# Side-chain swaps in a nanobody against a TfoX domain protein

The target was a TfoX N-terminal domain-containing protein from Rhodospirillales.

Target sequence: MNDHKDSFSQYILEQLAPLGELKIGRFFGGKSIKYQNKQFCMLMKNRLYFRVSRNNLSDYLDNGSEPFSYLTKNGRVQVKKYYEVPADVLDDIDALRTWAKRAIEAAFK

Starting nanobody, numbered sequentially along the chain: QLQLVESGGGLVQAGGSMRLSCAASRNFEKLEVGWHRQAPGKQRELVAKILGDMILYADSVKGRFTISRDNTKNTVYLQMNSLKVEDTAVYYCAAETPDSDDEYWGQGTQVTVSS

Modelled complex:
């Protein structure tokens, strides 16, 4: 019954608000975030995932980030267009917003 | 590229049960598949969805509705029990790639719950 306020999700939404008008959707046990109807962000189990493309993927790989994945009867499936945001980026507002802008750009390519 | 066809809707008395089916034109095991509904005068809302082993229900239907999938028949089901008048709506089957790049919708099927 404690689908109460999610402080992590609220924090992320507050920090990303300057990027523009964001629309929030439910994503299983988490949330999805869209900019101009393009999803660029997923929040799942207190983890933050951003959309990647060839232009920003190396930033994630250089930090050892892994893609979002989920379990099926046939094993674990990776969603390679979304990677977990590194902890030091989460802790740095300017970095977080910069990486989010690049995720938005990746969602439109 | 993907066709979704709903069936199983109709008229049912409050307290009753009904099962909706959604047949897909190809394998959808790796897709996010689910049900939405739109009641008269209201916005379309999520009812339930499934991706792999993950399942999500709207709070208003949790405990009463069950989503399931049969990958051998390319079909997703919505079992609706303990139906209420407020469950009256057009129910839509939808599928989406996990990256949200592609989205597919069925035509919808009417469910009417009479008191």
């Amino acid at each position: 019954m404690n689908d109460h306020k999610d402080s992590f999700s609220q924090y992320i939404l507050e920090q990303l608000a300057p990027l523009g008008e964001l629309k929030i959707g439910r994503f299983f046990g988490g949330k999805s975030i869209k900019y101009q109807n393009k999803q660029f962000c997923m929040l799942m189990k207190n983890r933050l995932y951003f959309r990647v493309s060839r232009n920003n993927l190396s930033d994630y790989l250089d930090n050892g980030s892994e893609p979002f994945s989920y379990l099926t009867k046939n094993g674990r499936v990776q969603v390679k267009k979304y990677y977990e945001v590194p902890a030091d980026v989460l802790d740095d507002i300017d970095a977080l917003r910069t990486w989010a802008k690049r995720a938005i750009e990746a969602a439109f390519k | 590229q993907l066709q979704l066809v709903e069936s199983g809707g109709g008229l049912v008395q409050a307290g009753g049960s009904m099962r909706l089916s959604c047949a897909a034109s190809r394998n959808f095991e790796k897709l996010e598949v689910g049900w939405h509904r739109q009641a008269p005068g209201k916005q379309r809302e999520l009812v339930a969805k499934i991706l792999g082993d993950m399942i999500l229900y709207a709070d208003s239907v949790k405990g009463r509705f069950t989503i399931s999938r049969d990958n051998t028949k390319n079909t997703v089901y919505l079992q609706m029990n303990s139906l209420k008048v407020e469950d009256t709506a057009v129910y839509y089957c939808a599928a989406e790639t996990p990256d949200s790049d592609d989205e597919y919708w069925g035509q919808g099927t009417q469910v009417t719950v009479s008191s």

All structures and binding outcomes here are a computer model's predictions, not measurements.

## Contacts across the three CDRs

The first mutant changed the binder's Glu29 to Ser in CDR1 and Met54 to Tyr in CDR2. It ranked worse than the starting design, which remained the incumbent, or best design so far. Glu29 had formed a hydrogen bond with target Asn74, and Met54 had rested against target Phe28 and Tyr70. Serine may have been too short for that bond, or tyrosine too bulky for that space, but the mutant could not be placed reliably enough to tell.

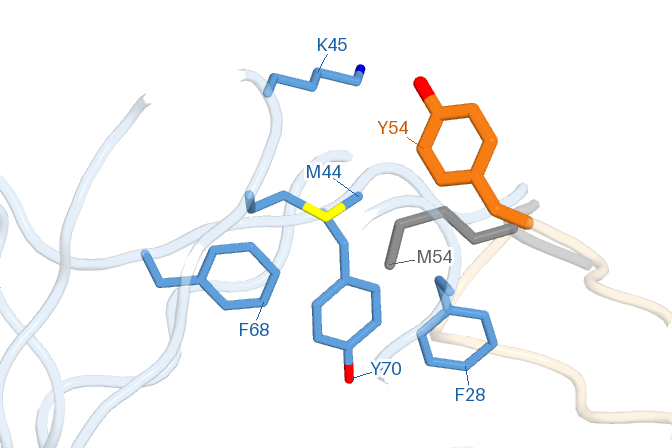
Met54 to Tyr, overlaid on the earlier pose, with the old side chain gray, the new one orange and target residues, including Phe28, Met44 and Tyr70, blue. Here and below, any dashes link polar atoms that lie close in one sampled model; a bond that most other predictions lack is treated as absent in the text.

Swapping Lys30 to Phe in CDR1 made the modelled interface deteriorate. The lysine had only grazed target Tyr70, and the mutant had no dependable pose, so the contacts did not explain the loss.

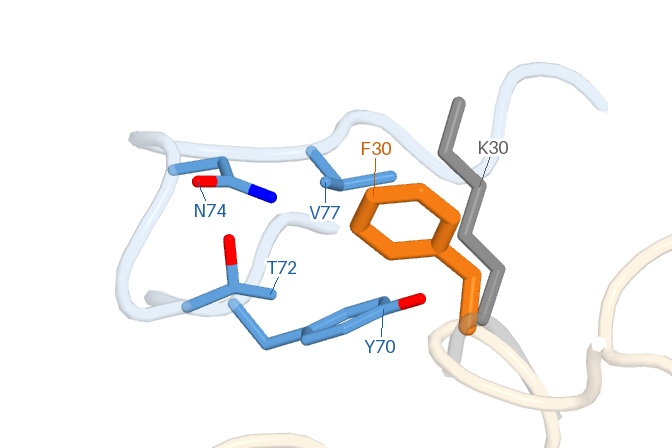
Lys30 to Phe, overlaid on the earlier pose near target Tyr70, Thr72, Asn74 and Val77.

Two CDR2 swaps, Leu51 to Phe and Leu56 to Arg, together ranked worse. Both leucines had lain against target Phe28, with Leu51 also meeting target Tyr70 and Leu56 meeting target Arg26. A new arginine beside that positive charge could have been repelled, although the mutant's placement was uncertain and either swap might have been responsible.

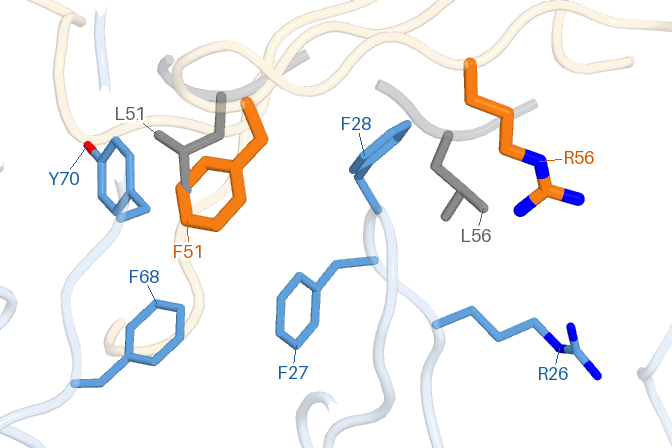
Leu51 to Phe and Leu56 to Arg, with target Arg26, Phe27, Phe28, Phe68 and Tyr70.

In CDR3, Ser100 to Asp was paired with Asp101 to Glu, and the modelled interface deteriorated. Ser100 had touched and hydrogen-bonded to target Gln39, while Asp101 had formed salt bridges with target Arg51 and Lys81. No trustworthy pose emerged, but the result suggested that extra negative charge was not enough to suit this basic patch.

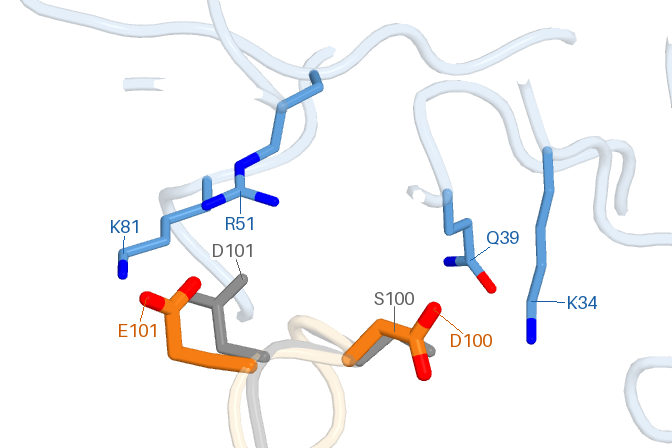
Ser100 to Asp and Asp101 to Glu, overlaid on the earlier pose beside target Lys34, Gln39, Arg51 and Lys81.

On its own, Leu51 to Phe ranked worse than the incumbent, which was still the starting design. This swap was therefore unfavorable even without arginine at binder position 56. The ring may have fitted poorly where leucine had met target Phe28 and Tyr70, though the model settled on no clear arrangement.

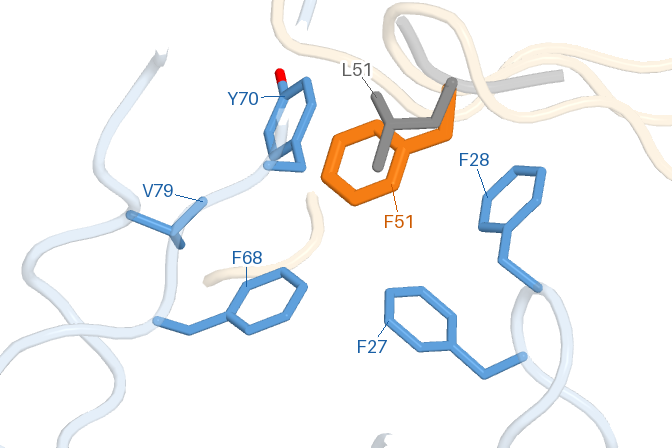
Leu51 to Phe among target Phe27, Phe28, Phe68, Tyr70 and Val79.

## Around target Phe28 and Lys81

The next mutant changed Glu32 to Ile in CDR1. It ranked far better and became the incumbent. Both side chains lay against target Phe28, but glutamate had brought a charged group, which is costly to shield from water, up to a nonpolar ring. Isoleucine probably offered a better-matched hydrocarbon surface.

The gain came despite the loss of polar contacts elsewhere: the hydrogen bonds from binder Lys49 to the backbone of target Arg26 and from binder Ser100 to target Gln39, and the salt bridge from binder Asp99 to target Lys81. Suitable chemistry at one nonpolar contact appeared to outweigh them all.

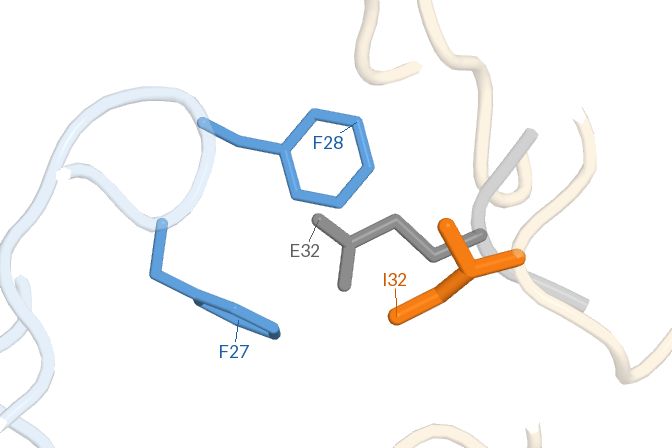
Glu32 to Ile beside target Phe27 and Phe28.

With Ile50 to Leu in CDR2 and Asp99 to Trp in CDR3, the modelled interface deteriorated sharply. Ile50 had made only glancing contact with target Phe28. Asp99 had been more involved, sitting against target Lys81 and Tyr82 and making a backbone hydrogen bond to target Arg51. Replacing a small acid with a large ring was thus the likelier cause, but the swaps were not separated and the mutant's pose was unresolved.

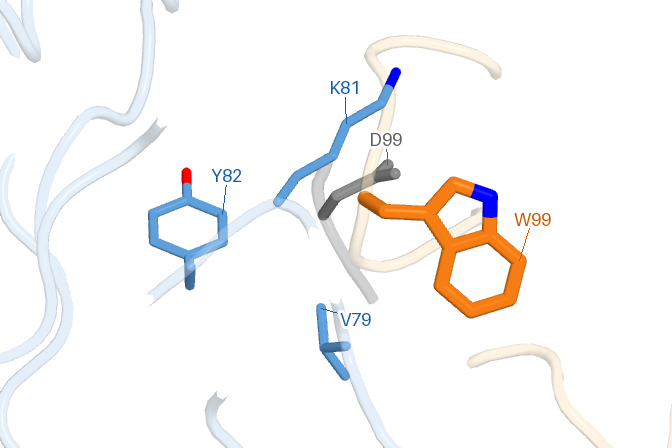
Asp99 to Trp, overlaid on the earlier pose near target Val79, Lys81 and Tyr82.

A mutant combining Lys30 to Arg with Leu56 to Glu ranked better, and both swaps were carried forward. Arg30 leaned on target Val77, as the lysine had in the incumbent. Glu56 kept leucine's contacts with target Arg26 and Phe28, and added a salt bridge to the former and a hydrogen bond to the backbone of the latter. Binder Asp99 also regained its salt bridge with target Lys81.

The new bonds pointed to Glu56, although it was never tested alone. Glutamate near target Phe28 plausibly suited binder position 56 better than position 32 because here its charge had a partner.

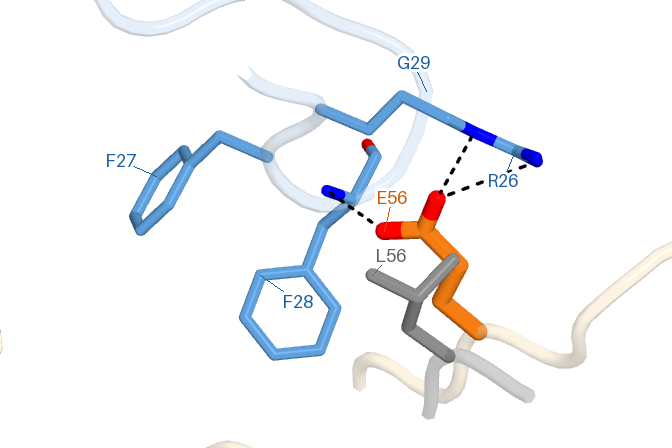
Leu56 to Glu alongside target Arg26, Phe27, Phe28 and Gly29.

Changing Ile55 to Val in CDR2 and Asp101 to Tyr in CDR3 gave a mutant that ranked far worse. Binder residue 55 merely brushed target Phe28 in either form. Tyr101 lay against target Lys38 and Gln39 and hydrogen-bonded to the latter's backbone, but the aspartate's salt bridges to target Arg51 and Lys81 were gone, as was the one from binder Asp99. The neutral contacts apparently could not replace that charge pairing.

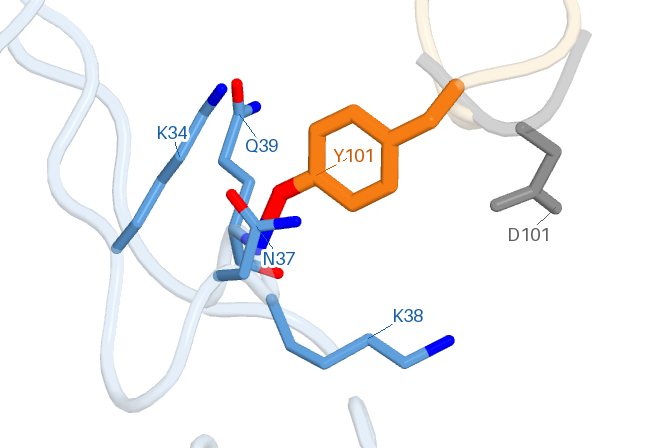
Asp101 to Tyr, with the old binder overlaid on the new pose, near target Lys34, Asn37, Lys38 and Gln39.

## The Leu71 strand and Arg51 patch of the target

When Ile32 to Leu was combined with Asp53 to Arg in CDR2, the modelled interface deteriorated greatly. Leu32 still met target Phe28 and also reached Phe27. Arg53, like the aspartate, rested on target Leu71 and Thr72 and shared a backbone-to-backbone hydrogen bond with Leu71. These contacts gave no clear reason for so large a drop.

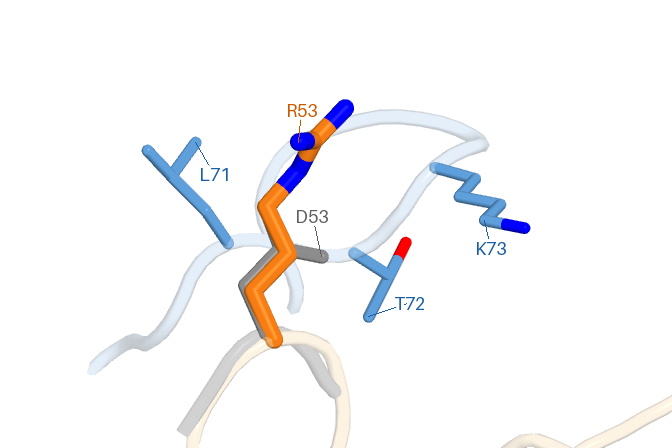
Asp53 to Arg next to target Leu71, Thr72 and Lys73.

Asp53 to Leu, made together with Ser100 to Gly, improved the modelled interface, and this mutant became the incumbent. Leu53 preserved the backbone bond to target Leu71 and the contacts with Leu71 and Thr72, perhaps matching their nonpolar parts better than aspartate had. Gly100 gave up most of serine's contact with target Gln39, while binder Asp99 gained a backbone hydrogen bond to target Tyr82. Glycine's flexibility may have let CDR3 settle differently, so either swap could have supplied the gain.

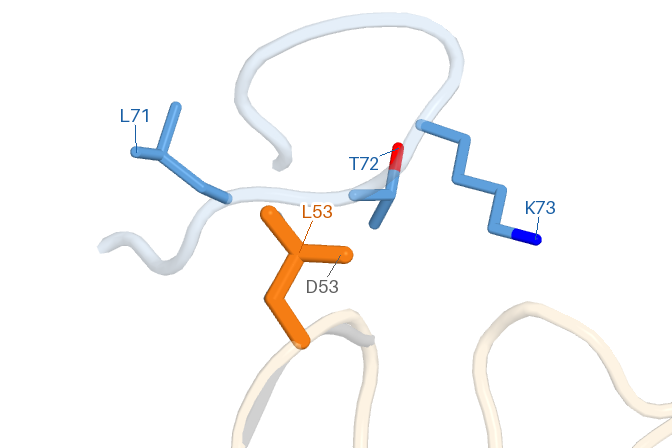
Asp53 to Leu next to target Leu71, Thr72 and Lys73.

The pairing of Leu53 to Arg with Asp101 to Glu ranked worse. Arg53 retained leucine's contacts with target Leu71 and Thr72. Glu101 kept the salt bridge to target Arg51 but lost the one to Lys81. Glutamate has the same charge as aspartate and is one methylene longer, so its reach may have been ill suited to engaging both partners. The arginine could also have contributed.

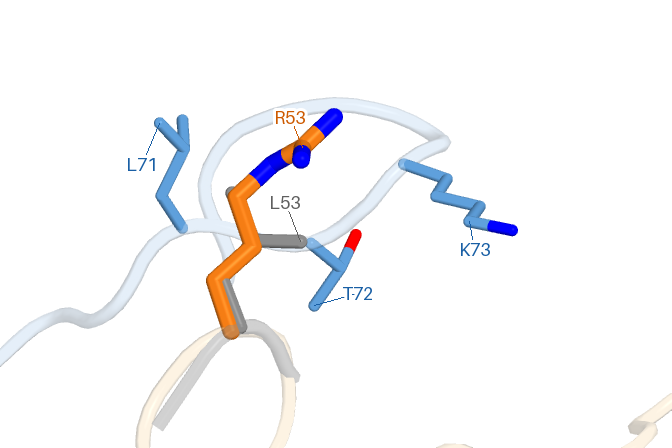
Leu53 to Arg with target Leu71, Thr72 and Lys73.

After the single swap of Asp101 to Gln, the modelled interface deteriorated. The salt bridges from this position to target Arg51 and Lys81 disappeared, and the neutral amide only skimmed target Lys38, Gln39, Arg51 and Ala107. This isolated the position and, with the glutamate and tyrosine mutants, suggested a preference for a short, negatively charged side chain.

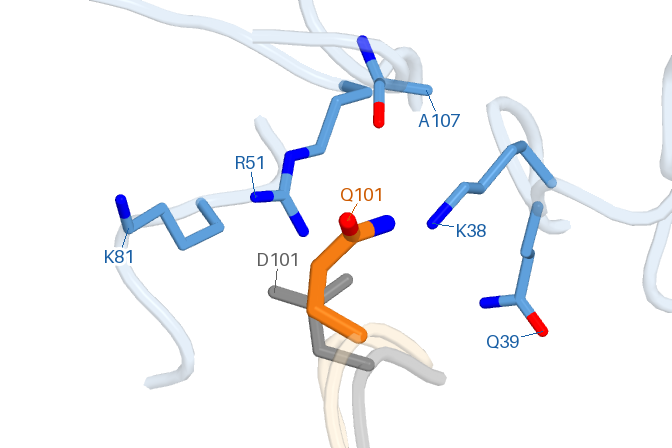
Asp101 to Gln amid target Lys38, Gln39, Arg51, Lys81 and Ala107.

## The surface around target Tyr70

A mutant carrying Arg30 to Phe and Ile55 to Thr ranked about level with the incumbent, which was kept. Phe30 took over arginine's contact with target Val77, and Thr55 stayed at the fringe of target Phe28. Phenylalanine at binder position 30 had been unfavorable in the starting design, so its effect seemed to depend on the surrounding sequence.

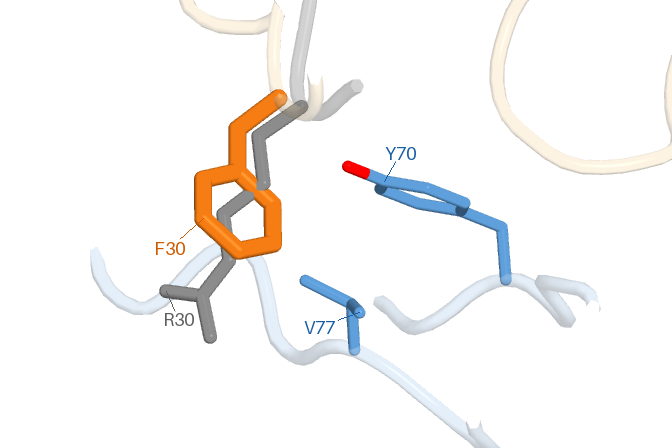
Arg30 to Phe near target Tyr70 and Val77.

Gly52 to Asn, in CDR2, ranked far worse. The glycine had made only light contact with target Tyr70, Leu71 and Thr72. Asparagine pressed against Thr72 and hydrogen-bonded to the backbone of target Lys73, but other contacts suffered. Binder Leu53 lost both its packing and its backbone bond with target Leu71, and binder Glu29 lost its hydrogen bond to target Asn74. Having no side chain probably allowed glycine to bring the loop snugly against the target strand.

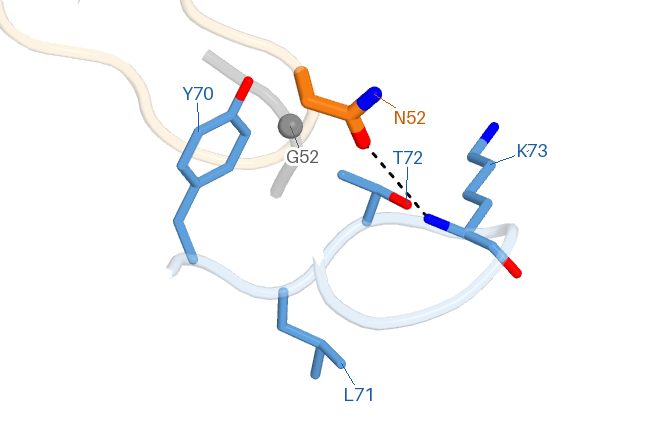
Gly52 to Asn beside target Tyr70, Leu71, Thr72 and Lys73.

The modelled interface deteriorated on swapping Met54 to Phe. The ring kept methionine's contacts with target Phe28 and Tyr70 and added one with target Met44, so lost packing was not the evident cause. Tyrosine here had also been part of a lower-ranked mutant, and a flexible chain may have fitted these aromatic neighbors better than a rigid ring.

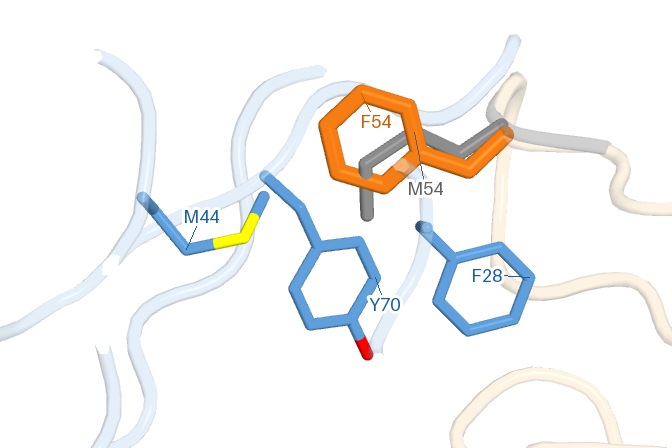
Met54 to Phe among target Phe28, Met44 and Tyr70.

Leu51 to Phe, now made in the current incumbent, ranked worse. Phe51 touched target Phe27 and Phe68 as well as Phe28 and Tyr70, but binder Met54 lost its contact with Tyr70. The larger residue seemed to gain contacts at its neighbor's expense, a crowding that would also fit the earlier results for this swap.

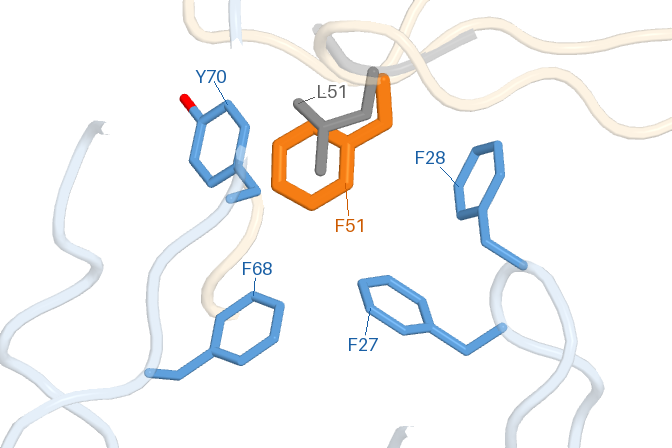
Leu51 to Phe among target Phe27, Phe28, Phe68 and Tyr70.

With Arg30 to Asp and Leu53 to Asp, the modelled interface deteriorated. Asp30 no longer reached target Val77 and scarcely met Tyr70, whereas Asp53 maintained the backbone bond to target Leu71 and the contacts with Leu71 and Thr72. Both swaps reduced the hydrocarbon available for packing, which may explain the result, though their shares could not be separated.

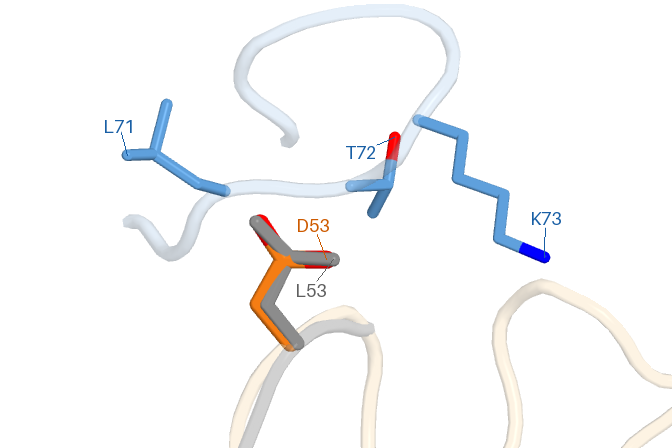
Leu53 to Asp with target Leu71, Thr72 and Lys73.

## The whole interface

The best design overall carried Lys30 to Arg, Glu32 to Ile, Asp53 to Leu, Leu56 to Glu and Ser100 to Gly. It ranked far better than the start, and its interface was predicted with confidence.

Final sequence: QLQLVESGGGLVQAGGSMRLSCAASRNFERLIVGWHRQAPGKQRELVAKILGLMIEYADSVKGRFTISRDNTKNTVYLQMNSLKVEDTAVYYCAAETPDGDDEYWGQGTQVTVSS

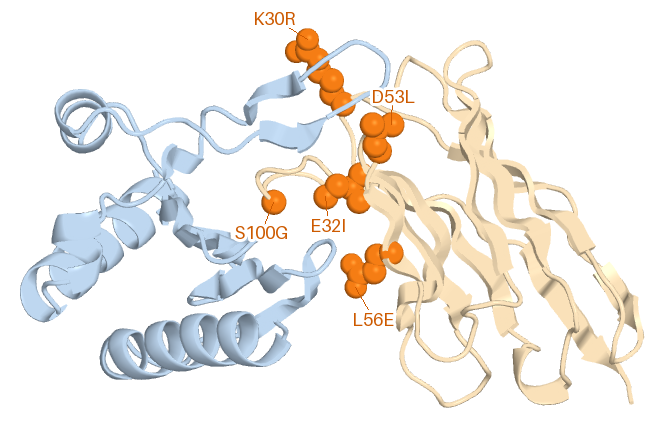
The final complex, with the target pale blue, the binder pale orange and the side chains that differ from the start as orange spheres.

Against the target's aromatic patch of Phe27, Phe28 and Tyr70, the predictions favored nonpolar, nonaromatic binder residues: Ile32, Leu51 and Met54. Replacing the acid at position 32 with isoleucine gave the clearest gain. At the rim, binder Glu56 paired with target Arg26, and binder Lys49 once more hydrogen-bonded to that residue's backbone.

Along the target's Leu71 strand, they favored binder Gly52 followed by a residue that kept the backbone hydrogen bond, with leucine in the best design. Nearby, binder Glu29 bonded to target Asn74, and a large side chain at binder position 30 reached target Val77. In CDR3, Pro98 rested on target Val79, while the short acids Asp99 and Asp101 complemented the basic patch of target Arg51 and Lys81.

The predictions disfavored phenylalanine at binder positions 51 and 54, asparagine in place of Gly52, and loss of the aspartate at 101. On the weaker evidence of paired swaps, they also argued against arginine at 53 or 56, aspartate at 30 and tryptophan at 99.